Student: The target is large ribosomal subunit protein eL24 from Pyrococcus abyssi: MARWNVCSYCGKPFEPGTGKMFVRNDGRVLFFCSRKCERYYFMGRNPRKLKWTKAYQEARLQRGIRK

The starting antibody Fv, numbered sequentially along each chain, is: VH: QVQLVQSGAEVKKPGASVKVSCKASGYTFDDNSINWMRQAPGQGLEWMGWIPSYDGDATYADKFQGRVTFTLDTSISTAYMELSRLRSDDTAVYYCARVGGPGQPYLDYWGQGTLVTVSS VL: DVVMTQSPLSLPVTLGQPASISCRSSQSDDDDDGESDFHWYLQKPGQSPQLLIYLASKRASGVPDRFSGSGSGTDFTLKISRVEAEDVGVYYCMQTIQESITFGQGTKLEIK

Structure prediction before any mutation:
């Protein structure tokens, strides 16, 4: 677990040596588990609206709590 | 406070290339993608493609594939569009614009535009 | 590519009167949650396009409340309740549901 990356878009952990690492000019790091996640991030797609993301599952739990 | 400032107008002959710059300020440049559009005189807006990240993994509209190249210089917060083998129908105002980020899938800030005139 | 078709393409209007612009998308602009990645832009004479309405119905910062957007799926409408002189320009619809951004042809609003 300490060596697994967490996707900056979908929130899922993924294996080291896979995906893409993007180092910002300020030294902060973005990790993308796939090209889809990278592209969706820069397209501005809301991860909380996509059923396959961890962000969606967290948002669904909040809606379930409210209901 | 967010600002995209483009390079000045250019006059080119057919067959030449043009490189338009787009300098960003007021935000962390690396966080957002840059899209390029153009607008021929009296015509509508036409999307040319986008560049999402530091590594130059750009996407080009089919019409421009093979003639246009997008690049970034993140050290000076600047995007570039280069269009080669210019024709007279490439005369247009060229715009850069950024996407707002996750949850904001729209072009929220635009450059002022760069007129490129291609004439013999 | 998603084709965006605006109607009308030319819209002469009397000051103070309402105006309405339609945009039809060749396929749905809705995401899995039913939110439309569909937007309206205004390009005033001699200026860059500016964001007017985002996500079908939300007004951008500084946009007067006389502007409203509605619609979902493939059919969207922009309404101006009372046209003012500063509203002159070309209105574009735009979709971002796909990676390839596409614009409508533009609707030129003029004061008659």
């Amino acid at each position: 677990m300490a060596r697994w990356n967490v996707c900056s878009y979908c929130g899922k952990p993924f294996e080291p040596g896979t995906g893409k690492m993007f180092v910002r000019n300020d030294g902060r790091v973005l990790f993308f588990c796939s090209r889809k996640c990278e592209r969706y991030y820069f397209m501005g797609r809301n991860p909380r609206k996509l059923k396959w993301t961890k962000a969606y599952q967290e948002a669904r739990l909040q809606r379930g709590i409210r209901k | 406070q967010v600002q995209l400032v483009q390079s000045g107008a250019e006059v080119k002959k057919p067959g030449a290339s043009v490189k338009v710059s787009c300098k960003a300020s007021g935000y962390t440049f690396d966080d957002n993608s840059i899209n390029w559009m153009r607008q021929a005189p009296g015509q509508g807006l036409e999307w040319m493609g986008w560049i999402p990240s530091y590594d130059g993994d750009a996407t080009y509209a089919d019409k421009f594939q093979g003639r246009v190249t997008f690049t970034l210089d993140t050290s000076i917060s600047t995007a570039y569009m280069e269009l080669s083998r210019l024709r007279s129908d490439d005369t247009a105002v060229y715009y850069c614009a950024r996407v707002g980020g996750p949850g904001q899938p729209y072009l929220d800030y635009w450059g002022q535009g760069t007129l490129v005139t291609v004439s013999s | 590519d998603v084709v965006m078709t605006q109607s009308p393409l030319s819209l002469p209007v009397t000051l103070g009167q309402p105006a309405s612009i339609s945009c039809r998308s060749s396929q749905s602009d809705d995401d899995d949650d039913g939110e439309s990645d569909f937007h309206w832009y205004l390009q005033k004479p001699g200026q860059s396009p500016q964001l007017l309405i985002y996500l079908a119905s939300k007004r951008a910062s500084g946009v007067p409340d006389r502007f409203s957007g509605s619609g979902s799926g493939t059919d969207f409408t922009l309404k101006i309740s009372r046209v003012e002189a500063e509203d002159v320009g070309v209105y574009y619809c735009m979709q971002t549901i796909q990676e390839s951004i596409t614009f409508g042809q533009g609707t030129k609003l003029e004061i008659k």

All structures and binding effects here are computed rather than measured.

What happens in the first trial, with heavy-chain tyrosine 54 to leucine and light-chain glutamine 98 to glutamate?

Tutor: Predicted affinity rises, making this the incumbent, the design that later trials build on. Heavy-chain Leu54 gives up tyrosine's hydrogen bond to the target's Met21 backbone but lies against Phe42 as well as Phe22. Light-chain Glu98, like the glutamine, only grazes the target. Leucine plausibly suits the aromatic patch, though either replacement could be responsible.

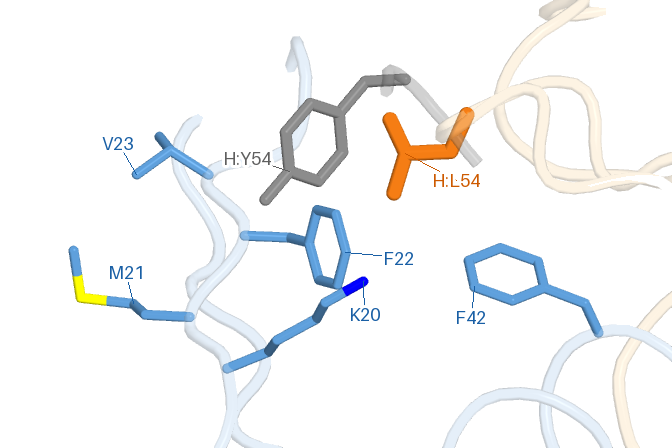
Heavy-chain tyrosine 54 to leucine near Met21, Phe22 and Phe42, with the old side chain gray, the new one orange and target residues blue. These views use one predicted model apiece and draw its polar contacts as dashes; the text counts only contacts that most of the models share.

Student: What about heavy-chain serine 33 to valine with light-chain aspartate 29 to glutamine?

Tutor: That is a predicted loss. Valine touches target Phe42 but lacks serine's hydrogen bond to its backbone, and glutamine forfeits a salt bridge to target Arg45. Either missing polar contact could matter.

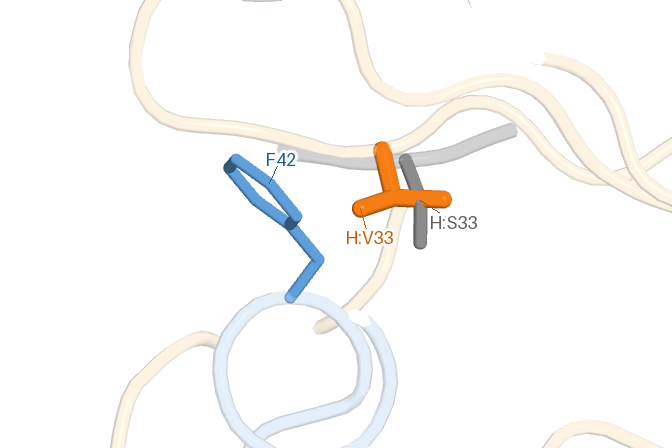
Heavy-chain serine 33 to valine beside target Phe42.

Student: And heavy-chain proline 102 to valine?

Tutor: This is expected to be a stronger binder and becomes the incumbent. Proline only brushes target Gly44, whereas valine rests against target Tyr41, so added hydrophobic contact is the likely reason.

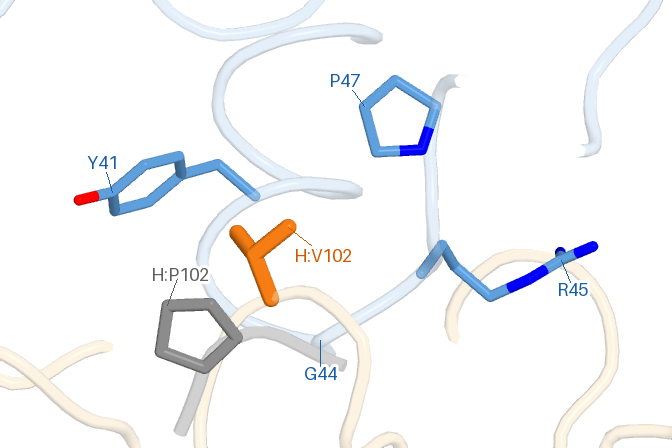
Heavy-chain proline 102 to valine near target Tyr41, Gly44 and Pro47.

Student: Next door, what does heavy-chain glycine 101 to alanine do?

Tutor: Predicted affinity is about the same, so glycine stays. Both residues merely skim target Gly44, and the added methyl group finds no new partner.

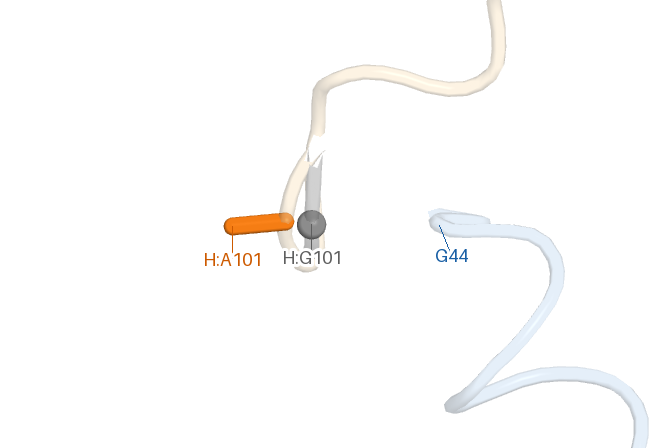
Heavy-chain glycine 101 to alanine beside target Gly44.

Student: How about asparagine 32 to isoleucine and glycine 101 to histidine, both heavy-chain?

Tutor: Predicted affinity falls. Before and after, these positions hardly reach target Phe42 and Gly44, so their own contacts don't explain it. Heavy-chain Val99 and Pro105 lose their packing against target Met43 and Gly44, perhaps because added bulk shifts their loop.

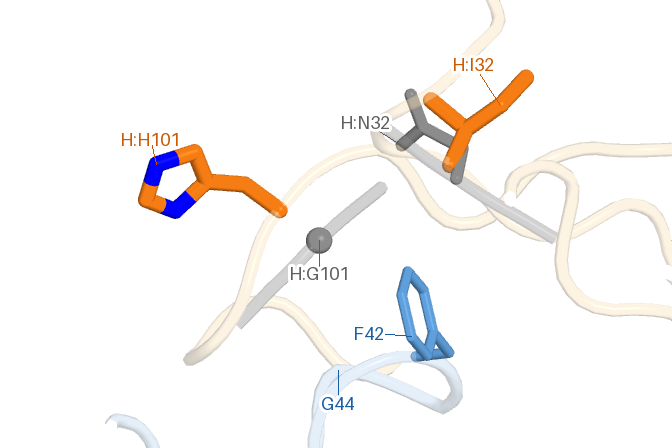
Heavy-chain asparagine 32 to isoleucine and glycine 101 to histidine near target Phe42 and Gly44.

Student: What comes of light-chain glutamate 98 to glycine?

Tutor: Little change is predicted, and the incumbent stands. Contact with target Tyr40 fades and light-chain Glu99 loses its salt bridge to target Arg39, while light-chain Asp29 gains one to target Lys49, possibly compensating.

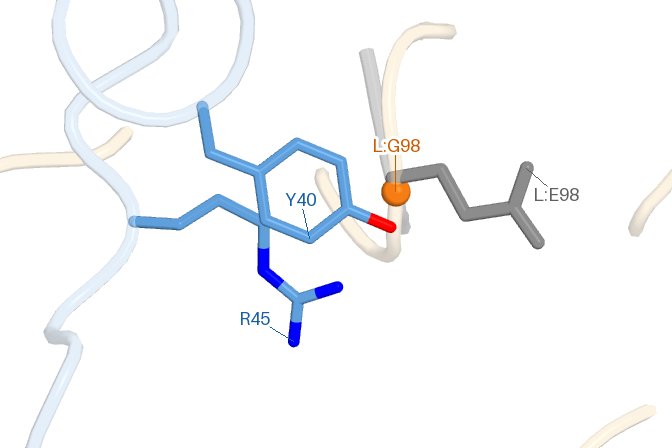
Light-chain glutamate 98 to glycine near target Tyr40 and Arg45.

Student: And heavy-chain glutamine 104 to serine with light-chain aspartate 37 to serine?

Tutor: Predicted affinity holds level, so neither is kept. Heavy-chain Ser104 makes a backbone hydrogen bond with target Gly44, which glutamine only grazes in the incumbent. Light-chain Ser37 loses aspartate's salt bridges to target Arg45 and Lys49, but its loop gains contacts elsewhere, so the effects may cancel.

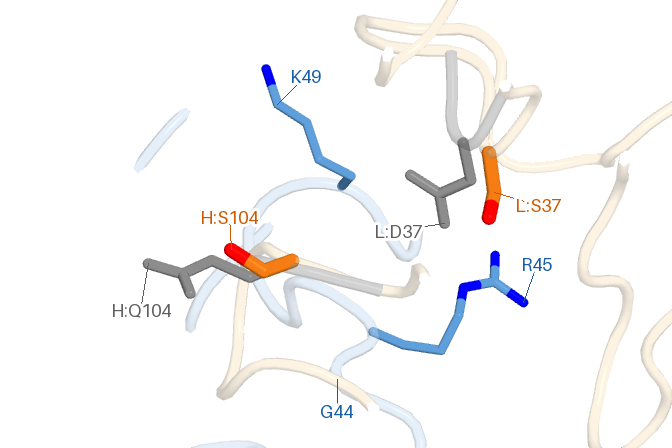
Heavy-chain glutamine 104 to serine and light-chain aspartate 37 to serine near target Gly44, Arg45 and Lys49.

Student: How does light-chain serine 100 to phenylalanine fare?

Tutor: It brings no clear predicted change and is set aside. Serine lies at the fringe of target Met43, and the much larger ring finds no lasting contact.

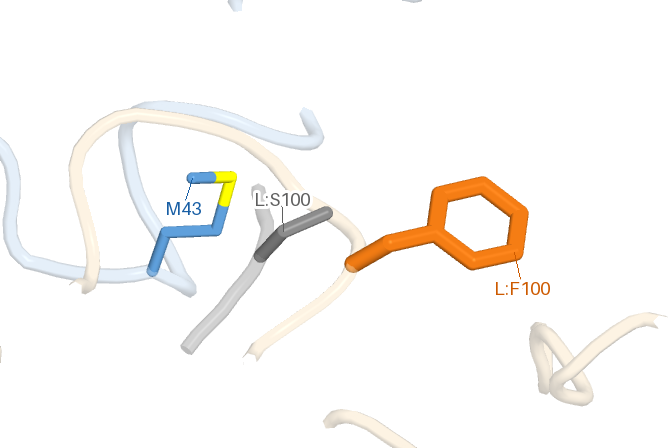
Light-chain serine 100 to phenylalanine near target Met43.

Student: What about aspartate 32 to glutamate with glutamate 98 back to glutamine, both light-chain?

Tutor: The prediction roughly matches the incumbent, which stays. Light-chain Glu32 reaches target Leu50 where aspartate has no stable partner, while Gln98 lets go of target Tyr40. This hints that leucine matters more in the first trial, without isolating it.

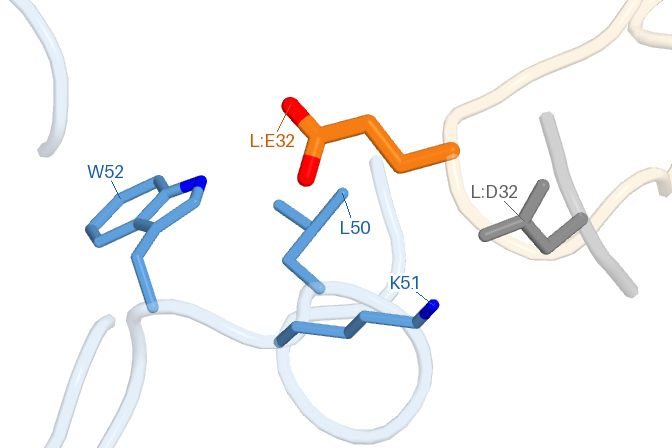
Light-chain aspartate 32 to glutamate near target Leu50, Lys51 and Trp52, with the old binder laid onto the new pose.

Student: And tryptophan 50 to leucine with leucine 54 to isoleucine, both heavy-chain?

Tutor: Predicted affinity probably falls, so both are dropped. Tryptophan spans target Arg39, Phe42 and Met43, while the smaller leucine reaches only Met43. Heavy-chain Ile54 still meets target Phe22 and Phe42, which makes the missing ring the likelier, though unproven, cause.

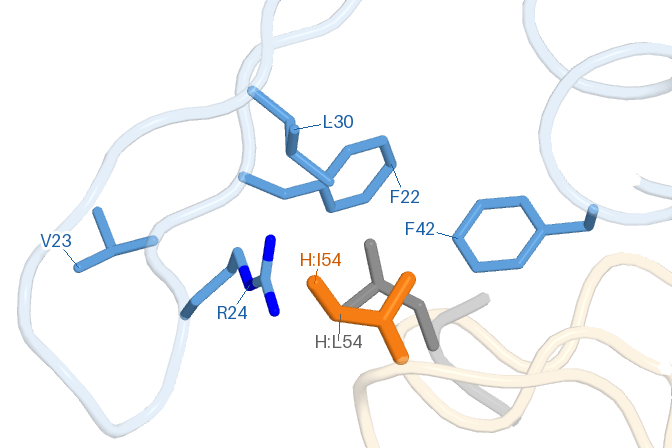
Heavy-chain leucine 54 to isoleucine near target Phe22, Arg24 and Phe42.

Student: What follows from heavy-chain aspartate 55 to threonine and light-chain aspartate 31 to glutamate?

Tutor: A predicted gain, and both enter the incumbent. Heavy-chain Asp55 sits near the target's similarly charged Glu38; threonine removes that pairing, keeps contact with Phe22 and adds Phe42. Light-chain Glu31 still touches target Lys49 but loses the salt bridge. Relief of repulsion is a reasonable inference, although the replacements come together.

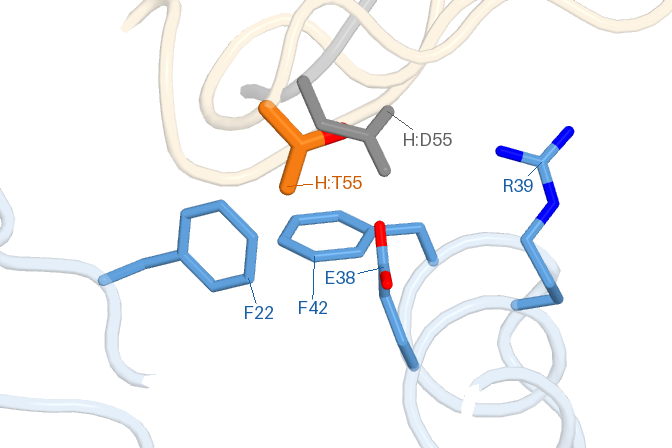
Heavy-chain aspartate 55 to threonine near target Phe22, Glu38 and Phe42.

Student: What does heavy-chain valine 99 to isoleucine do?

Tutor: Predicted affinity hardly moves, and valine remains. Both sit against target Met43, and the extra carbon appears to add little.

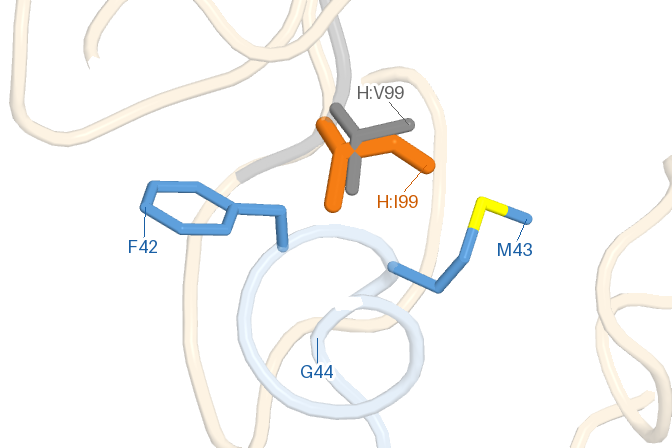
Heavy-chain valine 99 to isoleucine near target Phe42, Met43 and Gly44.

Student: And light-chain threonine 96 to leucine?

Tutor: Predicted affinity rises, giving a new incumbent. Threonine scarcely reaches target Arg45, whereas leucine nestles against both Met43 and Arg45, probably filling space with its longer nonpolar side chain. Other contacts shift too, with light-chain Glu31 leaving target Lys49 and forming a salt bridge to Lys36.

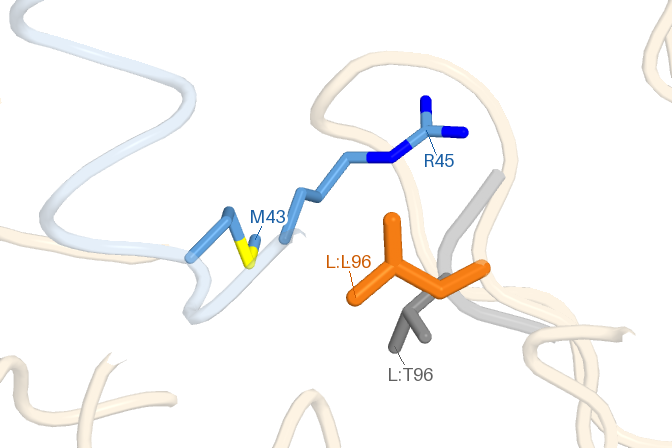
Light-chain threonine 96 to leucine beside target Met43 and Arg45.

Student: How about light-chain serine 100 to leucine?

Tutor: Predicted binding is essentially unchanged, so serine stays. Neither residue holds a contact with the target, echoing the phenylalanine trial.

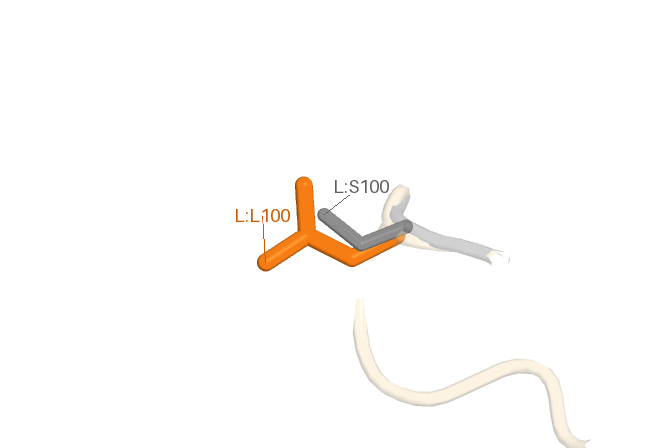
Light-chain serine 100 to leucine, with no target residue close enough to draw.

Student: What about heavy-chain valine 99 to histidine with light-chain aspartate 32 to glutamate?

Tutor: This is expected to be a weaker binder and is not kept. Histidine retains contact with target Met43 and adds a hydrogen bond to its backbone. Light-chain Asp32 by now forms a salt bridge to target Lys49, which glutamate loses while still touching Leu50. That could explain why the earlier trial tolerates glutamate, but histidine may also fit poorly.

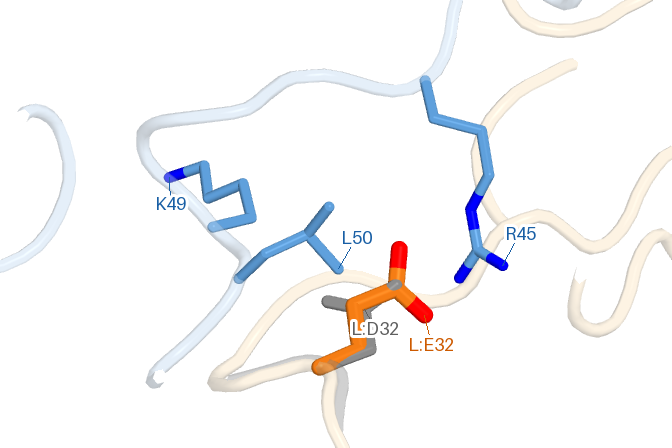
Light-chain aspartate 32 to glutamate near target Arg45, Lys49 and Leu50.

Student: And glutamate 31 back to aspartate with aspartate 37 to asparagine, both light-chain?

Tutor: Predicted affinity stays about level, and the incumbent holds. The shorter Asp31 keeps links to target Lys36, Tyr40 and Trp52 but loses those to Arg45 and Lys51. Light-chain Asn37 gives up salt bridges to target Arg45 and Lys49. The contacts don't readily explain why this costs so little.

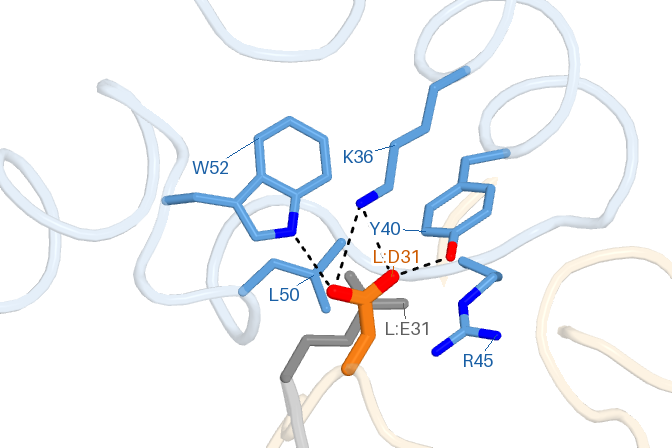
Light-chain glutamate 31 to aspartate near target Lys36, Tyr40, Arg45 and Trp52.

Student: Which design comes out best overall?

Tutor: The one carrying heavy-chain Leu54, Thr55 and Val102 with light-chain Glu31, Leu96 and Glu98. It shows a large predicted gain over the start, with moderate confidence in the modelled interface.

Its sequence is: VH: QVQLVQSGAEVKKPGASVKVSCKASGYTFDDNSINWMRQAPGQGLEWMGWIPSLTGDATYADKFQGRVTFTLDTSISTAYMELSRLRSDDTAVYYCARVGGVGQPYLDYWGQGTLVTVSS VL: DVVMTQSPLSLPVTLGQPASISCRSSQSDDEDDGESDFHWYLQKPGQSPQLLIYLASKRASGVPDRFSGSGSGTDFTLKISRVEAEDVGVYYCMQLIEESITFGQGTKLEIK

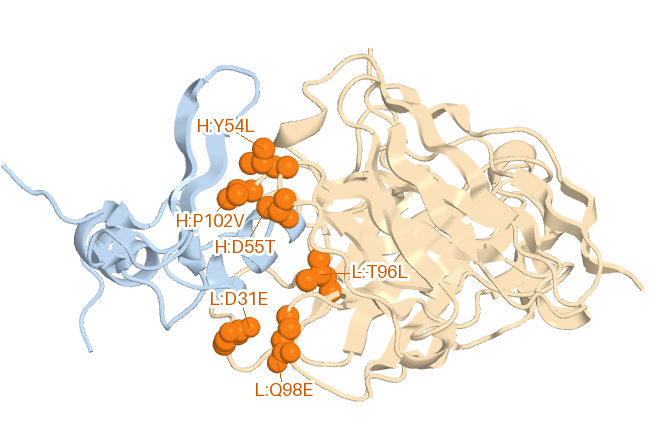
The whole final complex, with the target pale blue, the binder pale orange and side chains that differ from the start as orange spheres.

Student: So what does this target want from a binder?

Tutor: The predictions favor nonpolar contact with target Phe22, Tyr41, Phe42 and Met43. The clearest evidence is for heavy-chain Val102 and light-chain Leu96, each introduced alone. Paired trials support heavy-chain Leu54, an uncharged Thr55, a hydrogen-bonding Ser33 and, less surely, the broad ring of Trp50. Valine or isoleucine serves at heavy-chain 99.

Around that core, they favor acidic light-chain residues facing target Lys36, Arg45 and Lys49. Light-chain Asp29 and Asp32 seem worth keeping, whereas Asp37 and Glu98 look replaceable, so not every modelled contact is essential. The predictions suggest avoiding negative charge at heavy-chain 55 and combined bulky replacements at heavy-chain 32 and 101, and they give no reward for enlarging light-chain 100.